# Minibinder replacements against UPF0201 protein YN1551_1676

The target was UPF0201 protein YN1551_1676 from *Saccharolobus islandicus*.

Target sequence: MVKVMVVAEVRPSEDVNKVLSAISNFFDFEKTNTRKEGIIDILVLEARTLKSLLKFHRVLRNERILDSARKYLMKGIEGNTIAFMIHKQAAAVGVLSFVDSDKESPLGAIKFYIEYQNPKEVVDWLAPRTAHGVPLWDNPIPPDV

Starting binder sequence: SMTPEEKAIEARAEELVEKFKEAIKKGSKKAFKEKSKLLKYLLSEYKKGNLTYEEYKMLQHAVLKKIAKAELEYYKRLVSQ

Here is the predicted structure of the unmutated complex.
Amino acid sequence: MVKVMVVAEVRPSEDVNKVLSAISNFFDFEKTNTRKEGIIDILVLEARTLKSLLKFHRVLRNERILDSARKYLMKGIEGNTIAFMIHKQAAAVGVLSFVDSDKESPLGAIKFYIEYQNPKEVVDWLAPRTAHGVPLWDNPIPPDV
Amino acid sequence: SMTPEEKAIEARAEELVEKFKEAIKKGSKKAFKEKSKLLKYLLSEYKKGNLTYEEYKMLQHAVLKKIAKAELEYYKRLVSQ
Repeated sequence: MVKVMVVAEVRPSEDVNKVLSAISNFFDFEKTNTRKEGIIDILVLEARTLKSLLKFHRVLRNERILDSARKYLMKGIEGNTIAFMIHKQAAAVGVLSFVDSDKESPLGAIKFYIEYQNPKEVVDWLAPRTAHGVPLWDNPIPPDV
Repeated sequence: SMTPEEKAIEARAEELVEKFKEAIKKGSKKAFKEKSKLLKYLLSEYKKGNLTYEEYKMLQHAVLKKIAKAELEYYKRLVSQ
């Protein structure tokens, strides 16, 4: 069973709609939830298909960052989950930039969690190995079972 | 299959994240404080010579992965309320 969750903190200085727009540049969410924690809102976005990541898939190719993305995605595998983070301010302008730490992104990072029974198949789909920046194979989207 | 060293690192990482797992049940602010303390502790142990560079990197990586898993579980509970 597939589940994609994207989480971001929304600080009082931020516009929640701009944070949603930034995430929507990469992720087609089906559900949104917001929960207050003190002065910060926790924004949680969800989808139940890998098709939610088709924009993410396209951006990795347009920015020619497949080799770097593969490194971050593989590093983020734990059990049946791929966890990684991207830079929030870069995302606001449609640029996908991986970060290793919340602190590398002012106002917090955008956190992605992809659950799939064989997470390496998802990595091979999103960020296949390349030759001269060109994917060696055009792997199909993994099945949603 | 994991080597004995990898198994020891995993076990130690599991012990180290227990305070984080408790803190995140109380909210992201307390979780952030515990995460910061834990990462500073690891760096301190490396600087003291109690960890080699390789041990430090392996343990840091294992801890961060376990933190991410605990964060995911927290966010799932948050949206199920």

All structures and binding effects described here were inferred by computation, and none was measured.

## The third helix and the target's strands

The first candidate combined H61D, Y75I and Q81I. In the starting binder, His61 hydrogen-bonded to the backbone of target Lys75, Tyr75 lay against target Val7, Ile42 and Tyr113, and the Gln81 backbone bonded to target Arg35. Modeling suggested a large loss of affinity. Asp61 and Ile81 only grazed their partners, while Ile75 touched target Val7 and Val44. Binder Glu71 also lost its hydrogen bond to target Tyr113, so several losses may have contributed.

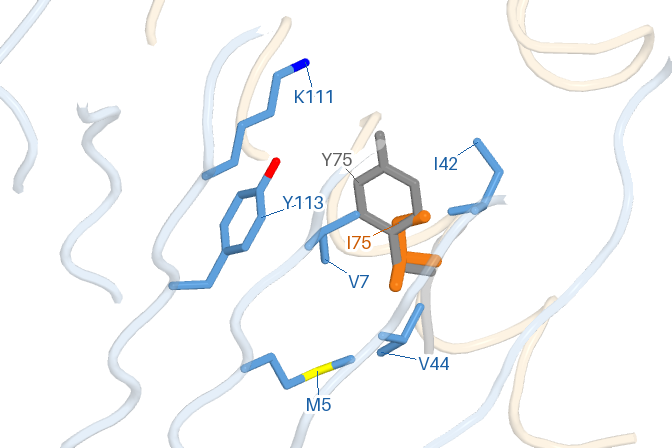
Y75I, with the old side chain gray, the new one orange and target residues blue, including Val7, Ile42, Val44 and Tyr113. Throughout, dashed lines are the polar contacts of just the one model drawn; some don't hold up in repeat predictions, and the text doesn't count them.

K65Q and V79R replaced a lysine salt-bridged to target Glu78 and a valine resting on target Asn33 and Val44. The predicted effect on binding was unfavorable. Gln65 lost the salt bridge, and although Arg79 formed one with target Glu46, it also approached target Lys3. Lost attraction and new repulsion probably outweighed that gain.

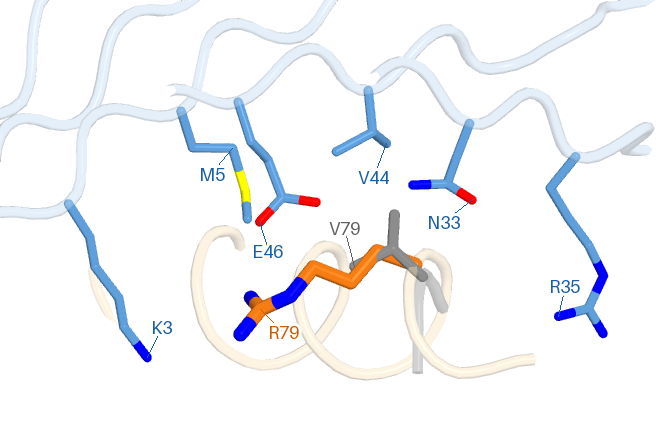
V79R beside target Lys3, Asn33, Val44 and Glu46.

S28H changed a serine hydrogen-bonded to target Glu37, while Y75I again removed the ring lying on the target's strands. This variant showed a large loss in computed affinity. His28 bonded to target Glu9 and Glu37, but Ile75 again missed target Ile42 and Tyr113. The repetition cast suspicion on Y75I without isolating it.

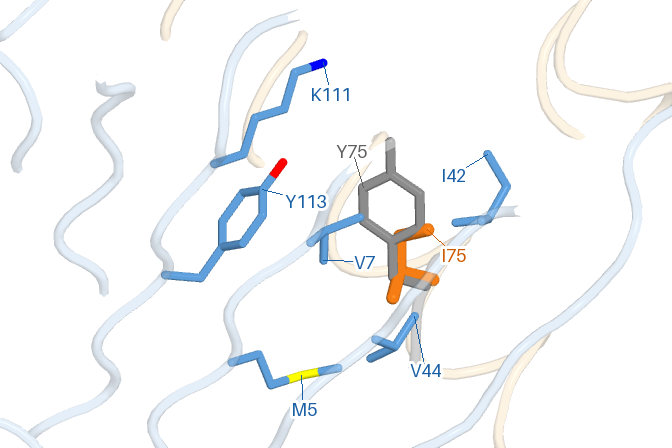
Y75I among target Val7, Ile42, Val44 and Tyr113.

## The second helix and the C-terminus

F32K replaced a second-helix phenylalanine that leaned on target Lys103. Against the running best, still the starting design, it was predicted to win on binding. Lys32 formed a salt bridge with target Glu9, despite nearby target Arg11, suggesting that this charged patch suited a complementary charge better than a ring. F32K was carried forward.

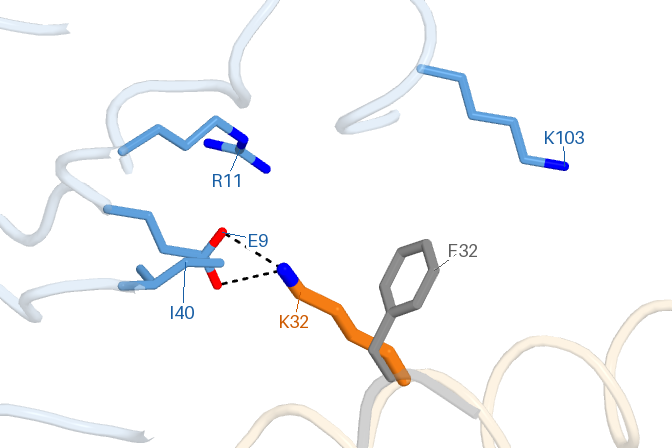
F32K with target Glu9, Arg11 and Lys103.

Q81E altered the binder's last residue, whose backbone bonded to target Arg35. Modeling suggested that affinity stayed about the same. Glu81 made a salt bridge with that arginine, perhaps merely trading one polar contact for another, and was not kept.

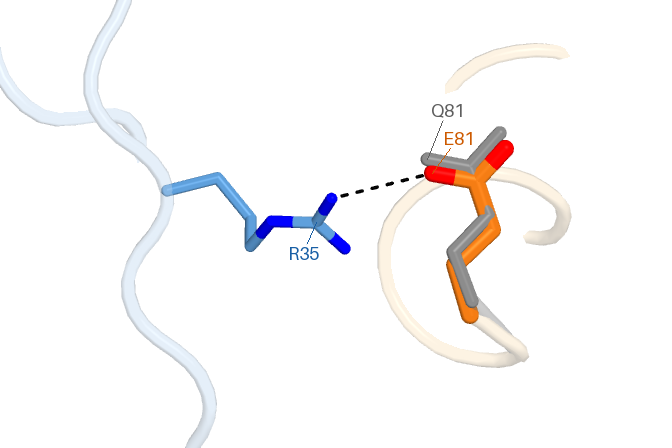
Q81E next to target Arg35.

## The strand surface and its borders

H61N and L72F changed the histidine bonded to target Lys75 and a leucine touching target Met5, Tyr113 and Glu115. The prediction was slightly favorable. Asn61 only brushed its partner, whereas Phe72 retained the leucine's contacts and added target Thr81. The broader ring may have covered the strands better, though neither replacement was tested alone. Both joined the running best.

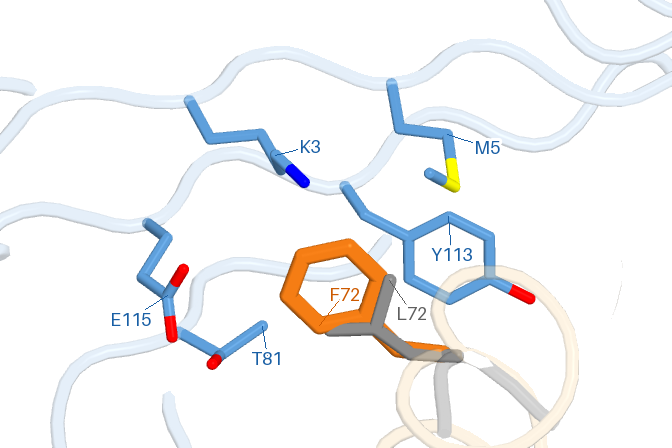
L72F with target Met5, Thr81, Tyr113 and Glu115.

N61L, E71L and Y75F came together. Binder Asn61 had grazed target Lys75, Glu71 had bonded to target Lys111 and Tyr113, and Tyr75 had covered target Val7, Ile42 and Tyr113. Computed affinity fell steeply. Leu61 remained peripheral and Phe75 still found hydrophobic partners, but Leu71 could make neither of the glutamate's polar bonds. Their loss, and possibly that of the tyrosine hydroxyl, likely mattered.

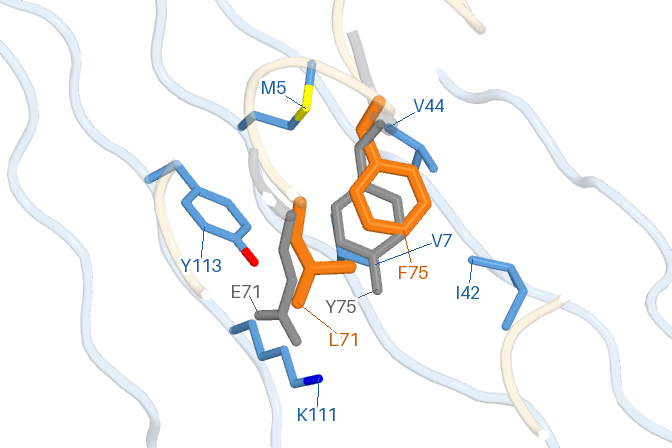
Y75F and E71L near target Val7, Ile42, Lys111 and Tyr113.

G27K added a side chain at a binder loop glycine that scarcely reached target Glu37. A tie with the running best was predicted. Lys27 found no lasting partner, which may explain why it added nothing, and glycine stayed.

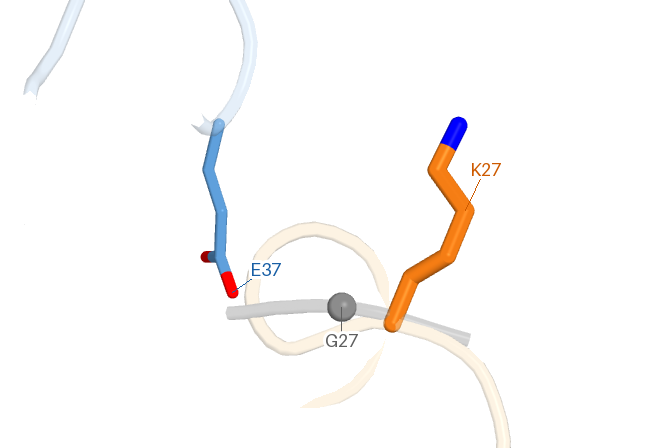
G27K shown with target Glu37.

K66Y, E71L and Y75L replaced the binder's salt-bridge partners for target Glu78 and Lys111, along with the tyrosine over the strands. Modeling suggested that much affinity was lost. The binder could not be placed reliably, so no new contacts could be read. Removing both charges and the ring may have left too little to anchor it.

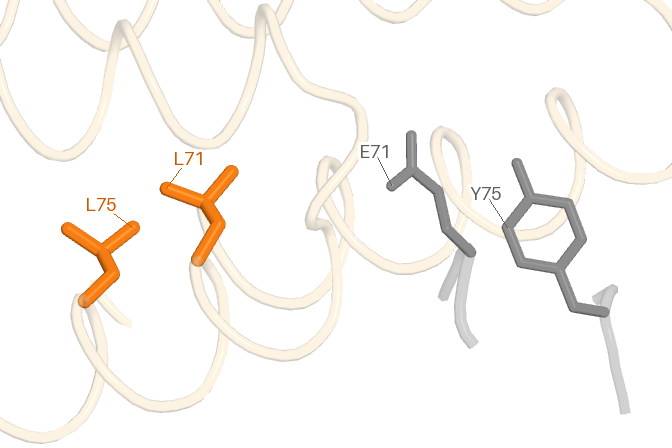
Y75L and E71L, with the old binder overlaid on the new pose and no target residue near enough to draw.

F72M, K76E and V79E changed the ring over target Met5 and Thr81, a lysine paired with target Glu115, and the valine on target Val44. The expected effect was strongly unfavorable. Met72 no longer reached target Thr81. Both new glutamates paired with target Lys3, but Glu76 sat near target Glu115 and Glu79 near target Glu46, so repulsion plausibly compounded the poorer packing.

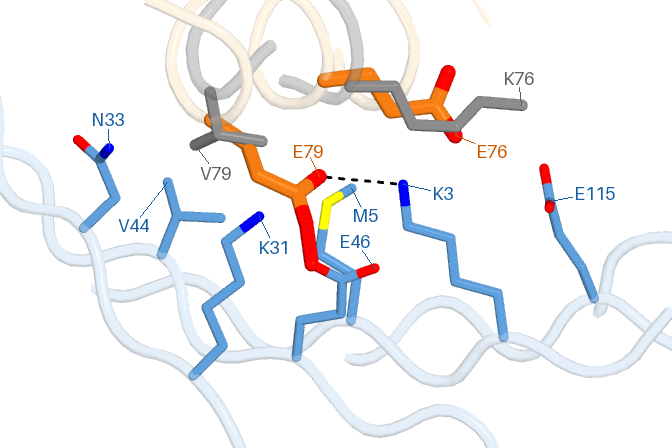
V79E and K76E among target Lys3, Glu46 and Glu115.

## The target's Glu78 loop and neighboring strands

F20V, K65R and S80A altered a lysine lying against target Lys75 and Glu78, plus two residues without steady target contacts. The variant made a slight gain in predicted affinity. Arg65 added contact with target Gly76 and a salt bridge to target Glu78, while Val20 and Ala80 stayed off the target. Arginine's reach may have helped, but its share was not isolated. All three were carried forward.

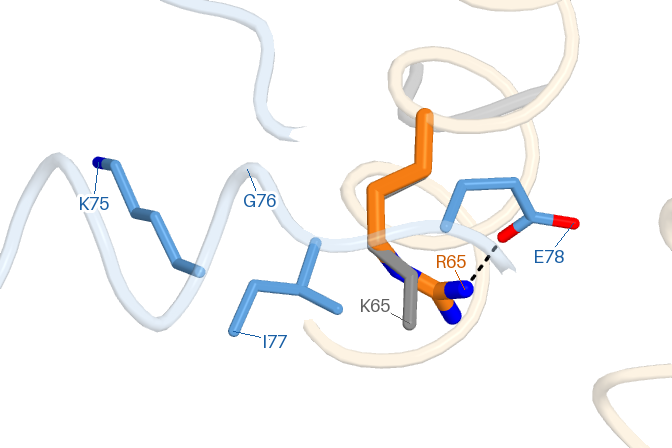
K65R alongside target Lys75, Gly76, Ile77 and Glu78.

G27R, F72W and V79R replaced the glycine near target Glu37, the ring on the strands, and the valine now touching target Asn33, Val44 and Glu46. The candidate was predicted to lose heavily to the running best. Arg27 had no stable partner, and Trp72 preserved the ring's contacts. Arg79 paired with target Glu46 but left Val44 and approached Lys31, again suggesting a poor fit for a long, charged side chain.

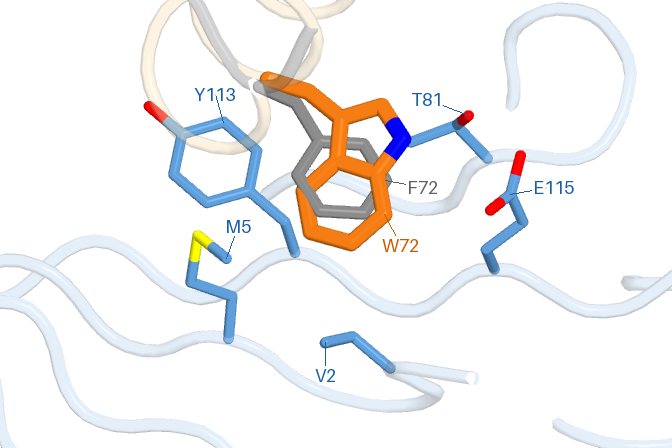
F72W against target Met5, Thr81, Tyr113 and Glu115.

R65S, K69Q and L78D changed the arginine paired with target Glu78, a lysine hydrogen-bonded to target Thr81, and a leucine resting on target Arg35. Modeling indicated a sharp drop in affinity. Ser65 and Gln69 bonded to the target's backbone, and Asp78 formed a salt bridge with target Arg35. These contacts apparently could not replace those of the original side chains.

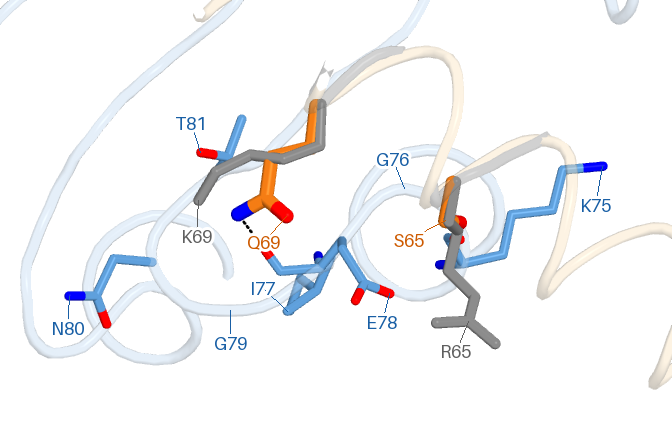
R65S and K69Q beside target Lys75, Glu78 and Thr81.

K37A removed a binder lysine with no steady target contact, and R65K reverted the arginine at target Glu78. The predicted effect was about neutral. Ala37 stayed off the target and Lys65 kept the salt bridge, suggesting that either positive residue could serve there. Neither replacement was kept.

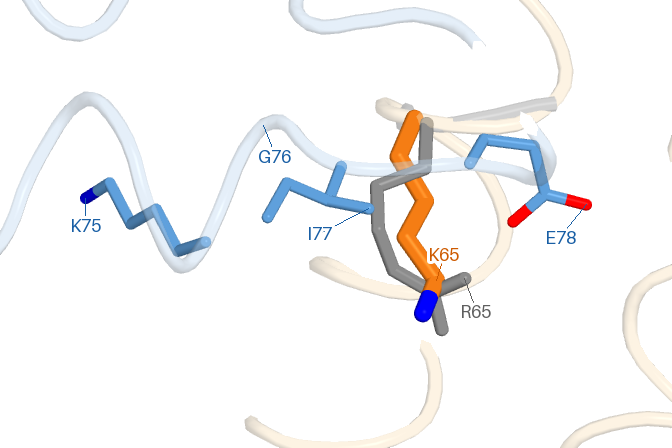
R65K near target Lys75, Gly76 and Glu78.

E10H, G27H and K66Q replaced a glutamate close to target Glu78, the glycine beside target Glu37, and a lysine salt-bridged to target Glu78. The variant lost computed affinity. His10 had no lasting contact, His27 bonded to target Glu37, and Gln66 only skimmed its partner. Binder Lys32 also lost its pairing with target Glu9, so the missing salt bridges were a plausible cause.

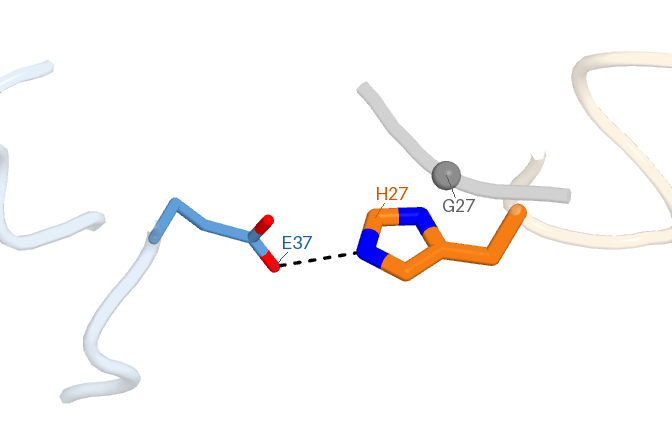
G27H with target Glu37, the old binder overlaid on the new pose.

## The surface around target Tyr113

F72I alone replaced the ring covering target Met5, Thr81, Tyr113 and Glu115. Its predicted binding fell far behind the running best. Ile72 kept most of those partners but lost target Glu115, and binder Asn61 and Arg65 lost contacts with target Lys75. A smaller, beta-branched side chain probably suited both this surface and the binder's helix less well.

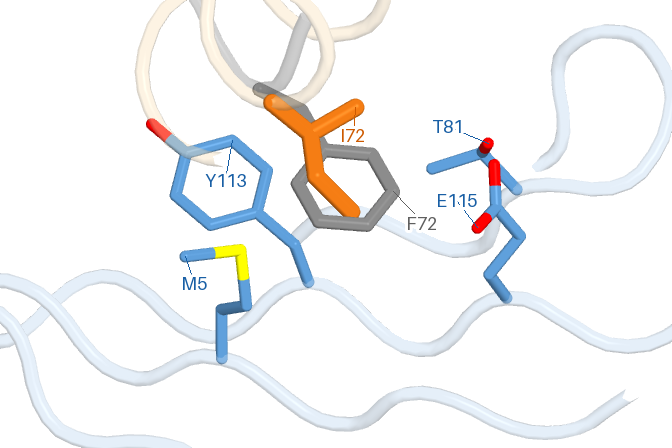
F72I among target Met5, Thr81, Tyr113 and Glu115.

G27A and K29N changed residues that grazed target Glu37, while E71Y replaced the glutamate bonded to target Lys111 and Tyr113. Modeling suggested that the binder lost affinity. Ala27 and Asn29 made no steady contacts, and Tyr71 only brushed target Tyr113. Losing the glutamate's polar bonds was again a likely contributor.

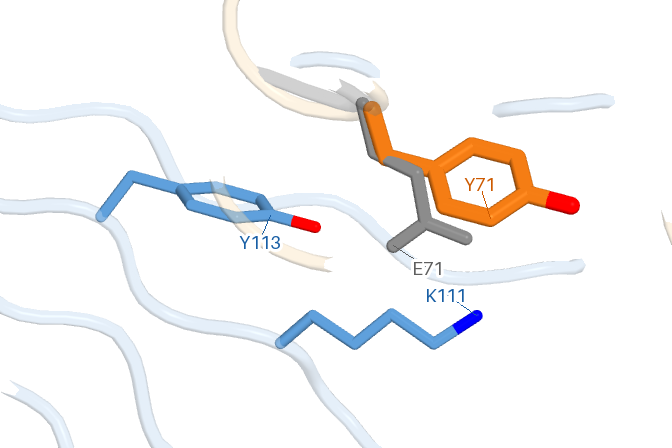
E71Y beside target Lys111 and Tyr113.

S28V, F72W and K76V replaced the serine bonded to target Glu9 and Glu37, the ring on the strands, and the lysine paired with target Glu115. Essentially no effect on binding was predicted. Val28 rested on target Glu37 and Ile42, while Trp72 reached target Val2 and hydrogen-bonded to target Glu115. These gains may have offset the salt bridges lost at binder positions 71 and 76. The running best stayed unchanged.

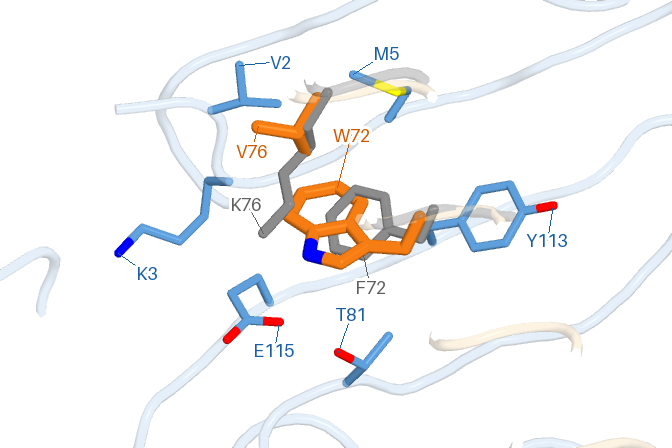
F72W and K76V with target Val2, Lys3, Met5 and Glu115.

A68F, E71G and V79H changed an alanine lightly touching target Ala83 and Tyr113, the glutamate paired with target Lys111, and the valine on target Val44. The variant showed a large loss in predicted affinity. No trustworthy binding arrangement emerged, so contacts could not explain the result. Crowding by phenylalanine and loosening of the helix by glycine were both possible.

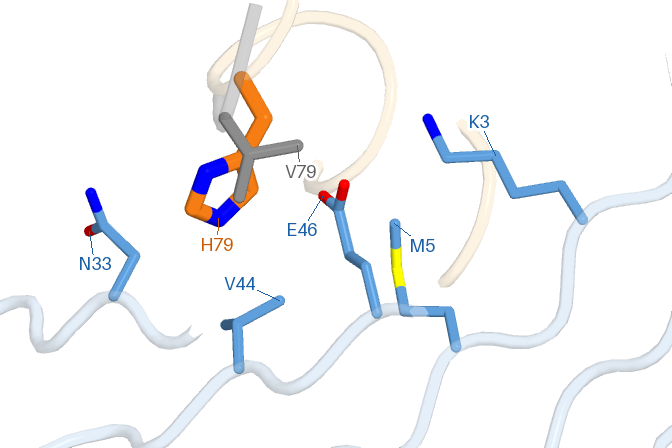
V79H with target Asn33, Val44 and Glu46.

## The interface as a whole

The best design carried F20V, F32K, H61N, K65R, L72F and S80A. It was predicted to bind far better than the start, with a confidently modeled interface.

Final binder sequence: SMTPEEKAIEARAEELVEKVKEAIKKGSKKAKKEKSKLLKYLLSEYKKGNLTYEEYKMLQNAVLRKIAKAEFEYYKRLVAQ

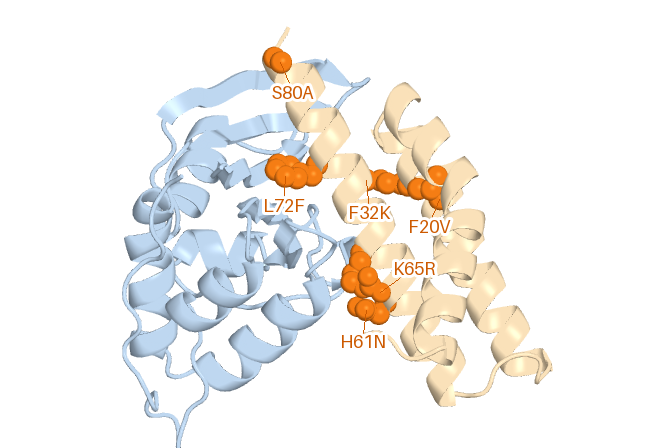
The final complex, with the target pale blue, the binder pale orange and side chains that differ from the start as orange spheres.

The predictions favored a third helix that laid aromatic and aliphatic side chains across the target's strands. Binder position 72 did well with phenylalanine over target Met5 and Tyr113, and tryptophan was tolerated in one combination. Binder Tyr75 covered target Val7 and Ile42, Leu78 met target Arg35, and Val79 met target Val44, although these three were only ever replaced alongside other residues.

Around that core, the predictions favored complementary charges on the binder: Lys32 for target Glu9, arginine or lysine at 65 and lysine at 66 for target Glu78, and Glu71 for target Lys111, with a hydrogen bond to target Tyr113. Of these, only Lys32 was supported by a lone replacement. The predictions argued against isoleucine at binder position 72 and, from combined replacements, against giving up Tyr75 or Glu71, putting a charge at 79, or stripping the positive residues that faced the target's Glu78 loop.